Editing a nanobody against an alphaproteobacterial ferredoxin

The target was a ferredoxin from Alphaproteobacteria, a member of a family of small iron-sulfur electron carriers. Its binding site combined a loop rich in glycine and cysteine, a helical patch and the end of the chain.

Target sequence: MTRLVFIEPSGNRCEIDAADGESVMQAATAKGIAGIDAECGGSCMCATCHCLVVDAVNPLPDMQSAEADTLEFTAHQMHDNSRLTCQLTVTPTMDGTVFQVIGR

Starting nanobody: QVQLQESGGGLVQAGGSLRLSCAASGSIFRIIIMGWYRQAPGKQRELVAAINDLGKTMYANSVKGRFTISRDNAANTVYLQMNSLKPEDTAVYYCNVIDELTPFKAVHYWGQGTQVTVSS

This is the structural model for those sequences.
Amino acid sequence: MTRLVFIEPSGNRCEIDAADGESVMQAATAKGIAGIDAECGGSCMCATCHCLVVDAVNPLPDMQSAEADTLEFTAHQMHDNSRLTCQLTVTPTMDGTVFQVIGR
Amino acid sequence: QVQLQESGGGLVQAGGSLRLSCAASGSIFRIIIMGWYRQAPGKQRELVAAINDLGKTMYANSVKGRFTISRDNAANTVYLQMNSLKPEDTAVYYCNVIDELTPFKAVHYWGQGTQVTVSS
């Protein structure tokens, strides 16, 4: 299990234990994190799983071109620390990572 | 709920053209993306083209320069002009519409699919 932190749109800080190998979005949805919804149909084209990485002990995996294209195509604003959580697979190296939920 | 009505498919010889259209109706909040996917037998559904609410477009590499996507926001309708068709373009084409309910929630709607068959 890997510990992840989410700052919900309300400002509430929620800590969850996530199983390695699932997506960060799946872990957040399973724990009821506000503002992350799996209704996007698995394609992630809608960018509603958009979060900012506000703190990480270890670097997250590099953003693939498809993820960057989706953020540029769909998100209201792409930030330097933007990630689509449906594109991140939970690994032990992510322990303690803090995500700010911002939606599309 | 949103309903999609697709039209424009059919049988055409290689080198020919077809134009697909898809009209969205019903309880629409804000359609942020309209697009076309296709699925050939035994293959996964793949993105063909998409257009966002600002008019920016995306295309699969296999169709660039041959296909053109456009949308009519007043009619909630998306079009795919398919030129220089190849047998490899044979597939069921599905309209996809993403309706944003809130910045945190969007719903995908899918058309029933329309067959495009390109003969040699």

Nothing was measured experimentally; all structures and binding effects were computed predictions. Residues were numbered sequentially along each chain, without an antibody numbering scheme.

In the starting model, binder I33, A50, N52, K56 and M58 gathered around target F73 on the helix. In CDR3, binder I98, A106 and H108 met the cysteine-rich loop, while E100, P103 and F104 engaged the target's tail, which ended in R104. Each round was compared with the baseline, the best design up to that point.

Round 1 made the edit N52V in CDR2, and the target was predicted to find this nanobody a far looser partner. Binder N52 had rested against target F73 and hydrogen-bonded to its backbone. Valine's side chain cannot make that bond, which may explain the loss, although the variant could not be placed reliably enough to inspect.

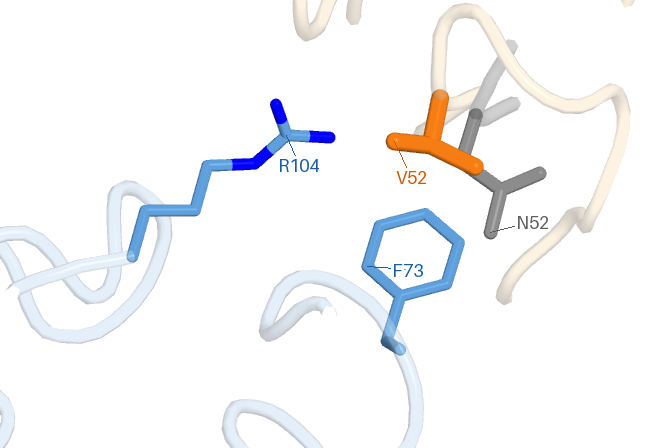
Binder edit N52V is shown near target F73 and R104, with the old side chain gray, the new one orange and target residues blue. Only one of the repeated predictions is pictured each time, with dashes for its possible hydrogen bonds; only those that persist from model to model count as bonds in the text.

Round 2 combined T57L, I98S and F104M, and predicted binding fell far below the baseline. No dependable bound arrangement emerged. Binder I98 had covered target M45 and C46, and binder F104 had nestled among target P9, G35, V101, I102 and G103, whereas T57 was peripheral. A small polar serine and a flexible methionine plausibly gave up hydrophobic packing, but the edits could not be judged separately.

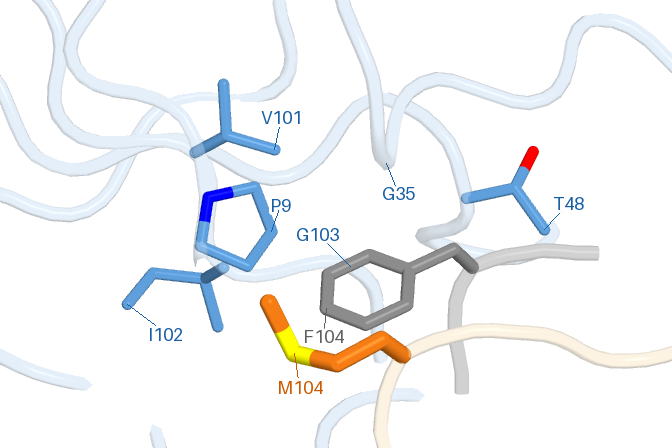
Binder edit F104M is shown with target P9, G35, V101, I102 and G103.

Round 3 tried I33F, I51V and F104L, whose computed effect on binding was strongly unfavorable. Binder I33 had lain against target M45, F73 and T74, while I51 only grazed that phenylalanine. Added bulk at binder position 33 or loss of the ring at 104 could have spoiled the fit, but there was no trustworthy model of the complex to distinguish them.

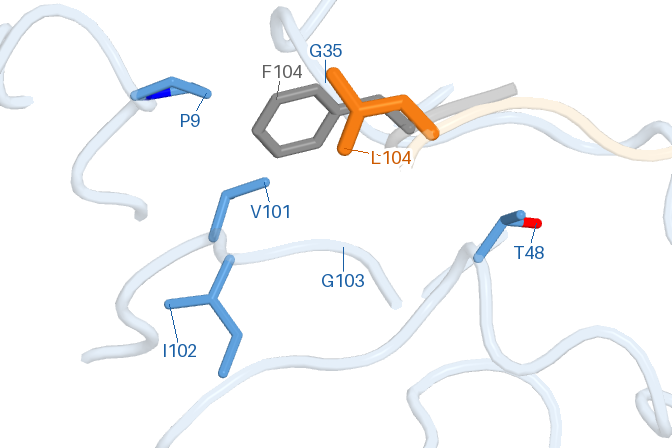
Binder edit F104L is shown with target P9, G35, V101, I102 and G103.

Round 4 introduced T57Y, and neither variant nor baseline stood out as the better predicted binder. Like threonine, tyrosine only brushed target F73, so the larger ring apparently found nothing more to cover. The starting design remained the baseline.

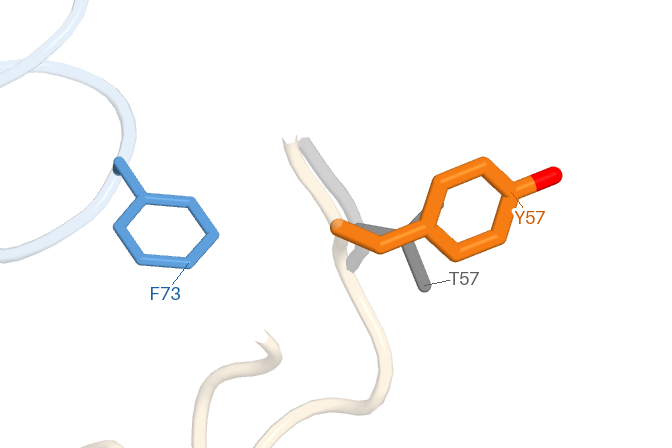
Binder edit T57Y is shown with target F73.

Round 5 made H108E in CDR3, and the variant was expected to bind more strongly than the baseline. Histidine had leaned on target C40 and hydrogen-bonded to its backbone. Glutamate instead lay against target G41 and S43, with hydrogen bonds to the backbone of G42 and S43 and to the S43 side chain. Glycine-rich loops leave their backbone accessible, and a flexible polar side chain may have suited this one better than a ring. H108E was carried forward.

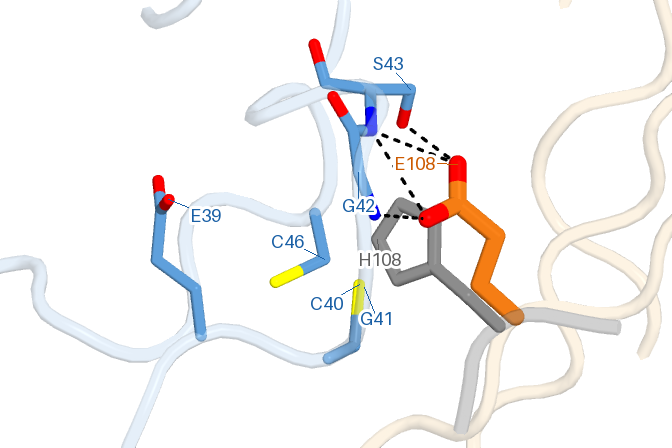
Binder edit H108E is shown with target C40, G41, G42 and S43.

Round 6 brought together I33L, I51L and N96R, and the modelled grip on the target loosened sharply. The variant had no convincing placement. Leucine may have altered the fit of binder position 33 against target M45, F73 and T74, or the long arginine may have crowded target S43, which binder N96 had only skimmed. Neither explanation was isolated.

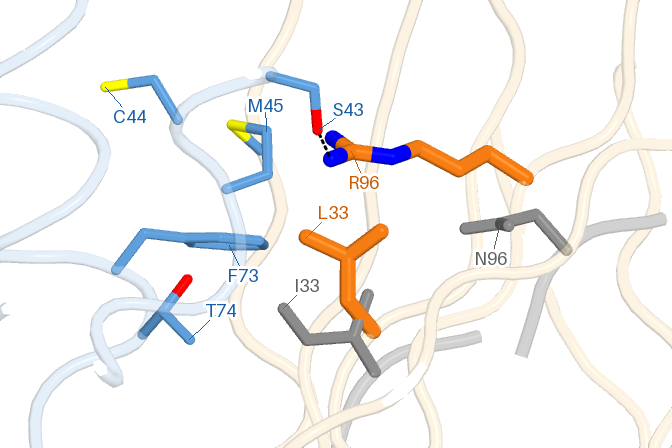
Binder edits I33L and N96R are shown with target S43, M45, F73 and T74.

Round 7 put V107I into the binder, leaving the target with an essentially unchanged partner in the prediction. Neither valine nor isoleucine kept up any contact with the target, so the extra carbon presumably had little to act on. The edit was not kept.

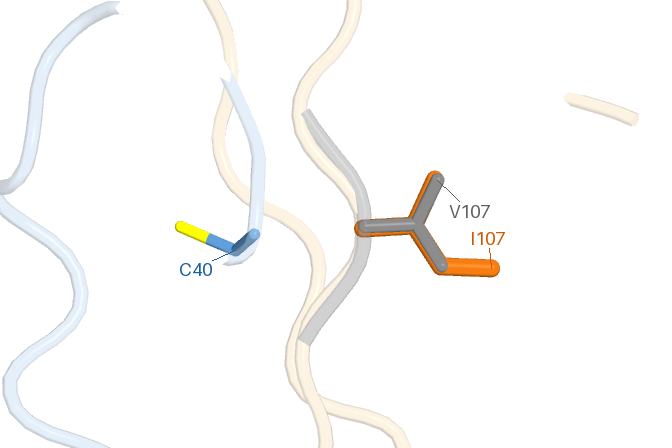
Binder edit V107I is shown with target C40.

Round 8 tested T57R, and its predicted binding paralleled the baseline. Arginine remained at the fringe of target F73. Elsewhere, binder E108 lost its packing on target S43 and its bond to that residue's backbone without an evident cost. The baseline stood.

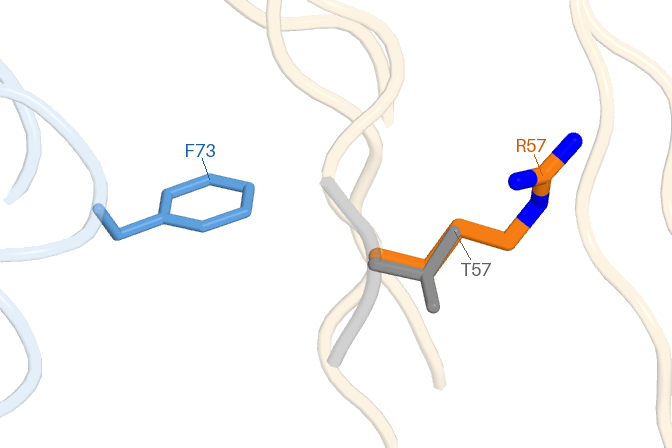
Binder edit T57R is shown with target F73.

Round 9 tried V107K, whose computed effect on binding was about nil. Lysine just reached target E39, where valine had made no lasting contact. The charges were complementary, but such a glancing encounter probably offered little in competition with water, and the edit was set aside.

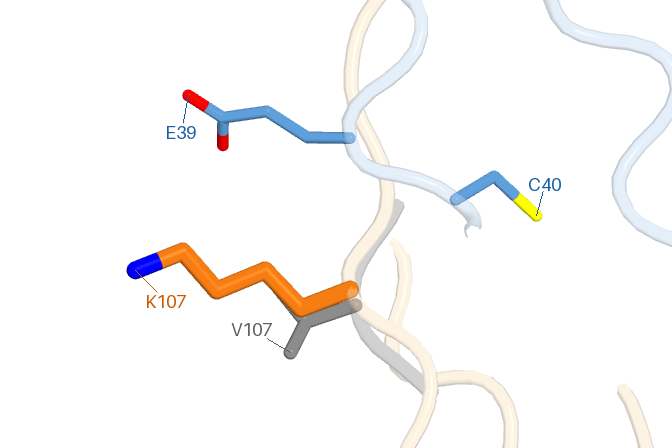
Binder edit V107K is shown with target E39 and C40.

Round 10 combined T57L, V107I and E108Q, and between this variant and the baseline the prediction favored neither. Binder positions 57 and 107 stayed marginal. Glutamine settled against target C40 and gave up glutamate's contacts with target G41, G42 and S43. Those particular hydrogen bonds therefore seemed dispensable, at least in this combination, and did not fully explain the gain from H108E. The baseline retained E108.

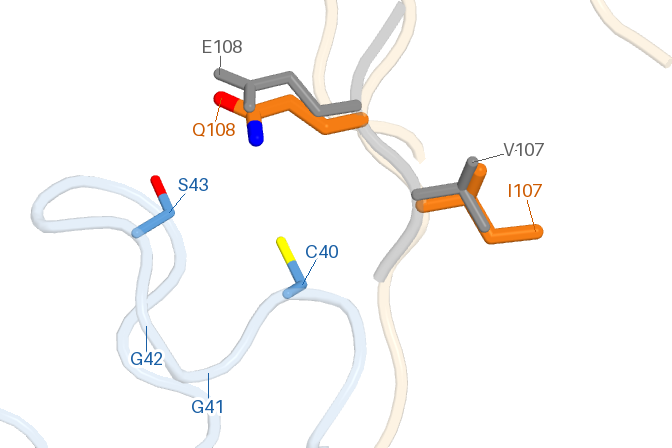
Binder edits E108Q and V107I are shown with target C40, G41, G42 and S43.

Round 11 made I33F, I51Y and E108I, and binding was expected to be much weaker than the baseline's. Binder F33 kept target F73 but lost M45 and T74, while binder Y51 stayed peripheral. Isoleucine at 108 exchanged the loop hydrogen bonds for packing on target C40 and M45.

Contacts also shifted elsewhere. Binder Y37 met target M45, binder K105 met target D37, and binder D53 formed a salt bridge with target R104 as binder E100 stopped packing against it. The interface appeared to have rearranged into a poorer fit, though no single edit could be blamed.

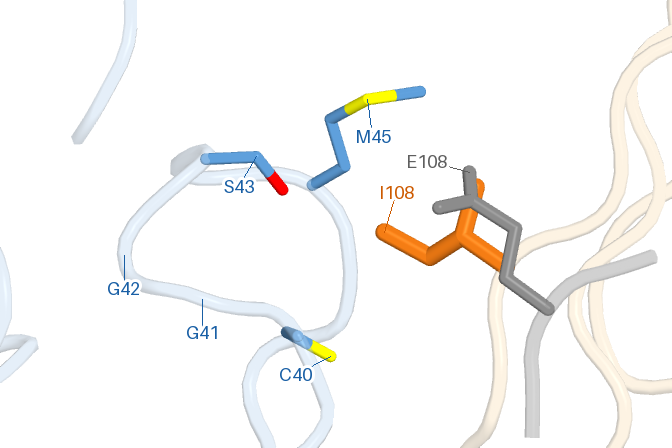
Binder edit E108I is shown with target C40, G41, G42, S43 and M45.

Round 12 changed CDR3 with I98L, P103E and F104L, and the predicted hold slackened greatly. Binder L98 kept target C46 but lost M45. Binder L104 still touched target P9 and G35 but no longer covered V101, I102 and G103. The backbone bond from binder position 103 to target R104 survived, and binder E108 and W110 gained bonds to the backbone of target G41. The lost nonpolar packing may have outweighed these additions, though the new charge at 103 could also have contributed.

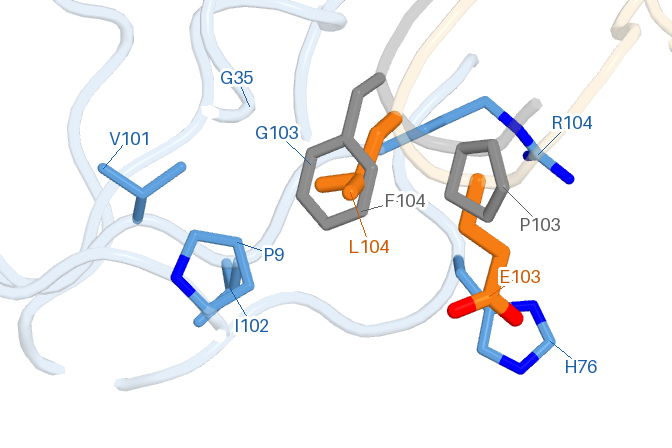
Binder edits F104L and P103E are shown with target P9, G35 and V101 through R104.

Round 13 introduced A50V, and the target was predicted to find the nanobody much the same partner. Alanine and valine both sat against target F73. There seemed to be room for a slightly larger side chain but no reward for it, so alanine stayed.

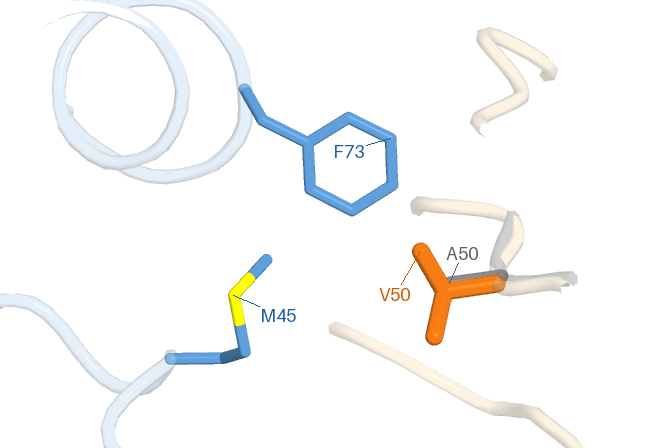
Binder edit A50V is shown with target M45 and F73.

Round 14 combined R30K, K56Y and E100Q, and the variant badly underperformed the baseline in computed binding. Binder K30 still held a positive charge near target R104, and binder Y56 still lay against target F73. Binder Q100 kept its packing on target R104 but replaced the salt bridge with a hydrogen bond. Losing that charge pair was a plausible cause, although it was not tested alone and binder D53 gained a salt bridge to the same arginine.

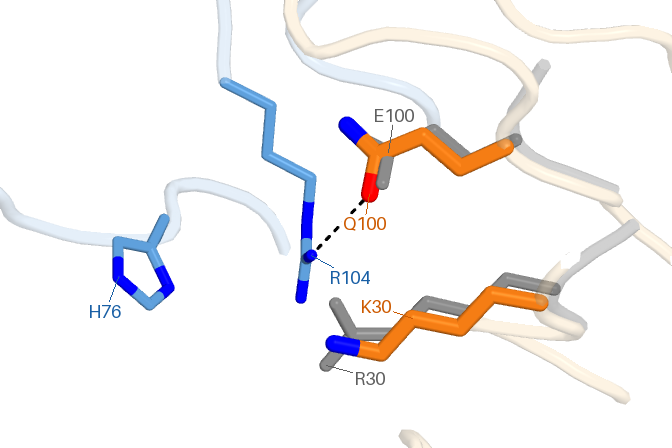
Binder edits E100Q and R30K are shown with target H76 and R104.

Round 15 tried K105G, and its predicted effect on binding was unfavorable. Both lysine and glycine made only faint contact with target D37 and T48, and binder K56 even gained a salt bridge to target E72. The contacts did not explain the decline; glycine may have made CDR3 too flexible.

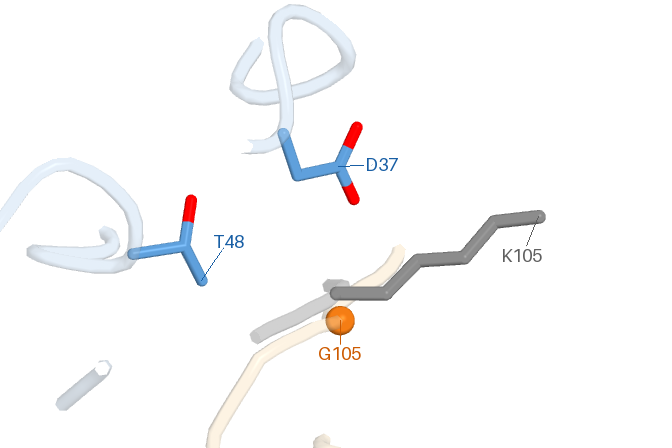
Binder edit K105G is shown with target D37 and T48.

Round 16 made P103V, F104Y and V107I, and of variant and baseline, the better predicted binder was the variant. Binder V103 preserved the backbone-to-backbone hydrogen bond with target R104. Binder Y104 covered target P9, G35, V101, I102 and G103 as phenylalanine had, and binder I107 made no persistent contact.

These unchanged contacts left the gain unexplained. Since V107I alone had been neutral, releasing proline's backbone constraint or adding tyrosine's hydroxyl seemed the likelier source, but the two were not separated. All three edits were kept.

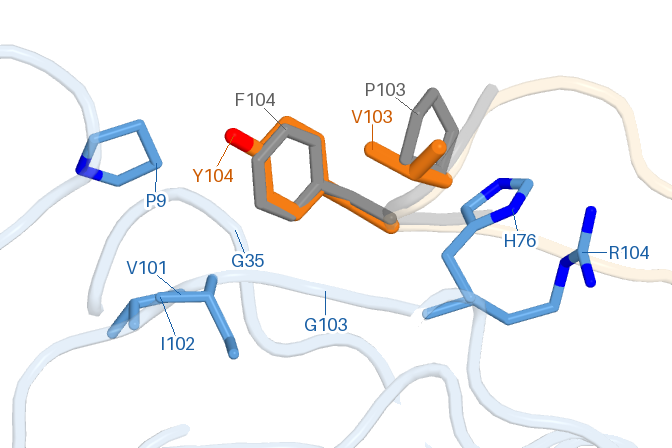
Binder edits F104Y and P103V are shown with target P9, G35 and V101 through R104.

The best design overall carried P103V, F104Y, V107I and H108E. It was predicted to bind far better than the starting nanobody, with moderate confidence in its modelled interface.

Final nanobody: QVQLQESGGGLVQAGGSLRLSCAASGSIFRIIIMGWYRQAPGKQRELVAAINDLGKTMYANSVKGRFTISRDNAANTVYLQMNSLKPEDTAVYYCNVIDELTVYKAIEYWGQGTQVTVSS

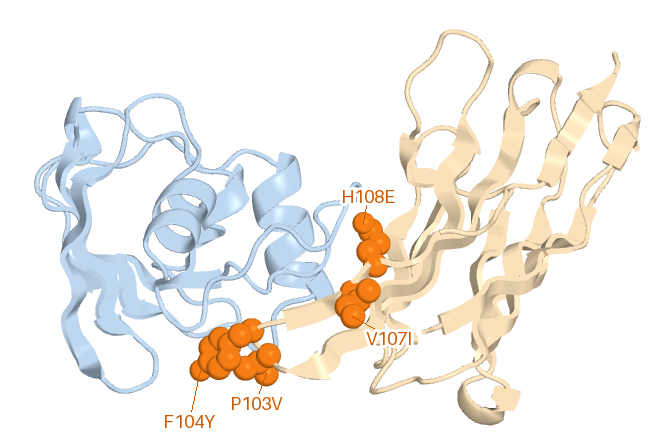
The whole final complex is shown with the target pale blue, the binder pale orange and the side chains that differ from the start as orange spheres.

Taken together, the predictions favored a binder that held the target's tail, loop and helix at once. For the tail, that meant an aromatic ring at binder position 104, a backbone hydrogen bond from 103, and probably an acid at 100 to pair with target R104. For the loop, it meant isoleucine at binder position 98 over target M45 and C46, and a flexible polar residue at binder position 108, where glutamate improved on histidine and glutamine held level in a combined edit. Around target F73, it meant binder I33 and the hydrogen-bonding N52, supported by K56, M58 and a small residue at 50.

Binder positions 57 and 107 tolerated varied side chains with no predicted gain on their own. The predictions argued against valine at binder position 52 and glycine at 105 and, less certainly because the edits came in groups, against replacing I33 or I98, neutralizing E100 or removing the ring at 104.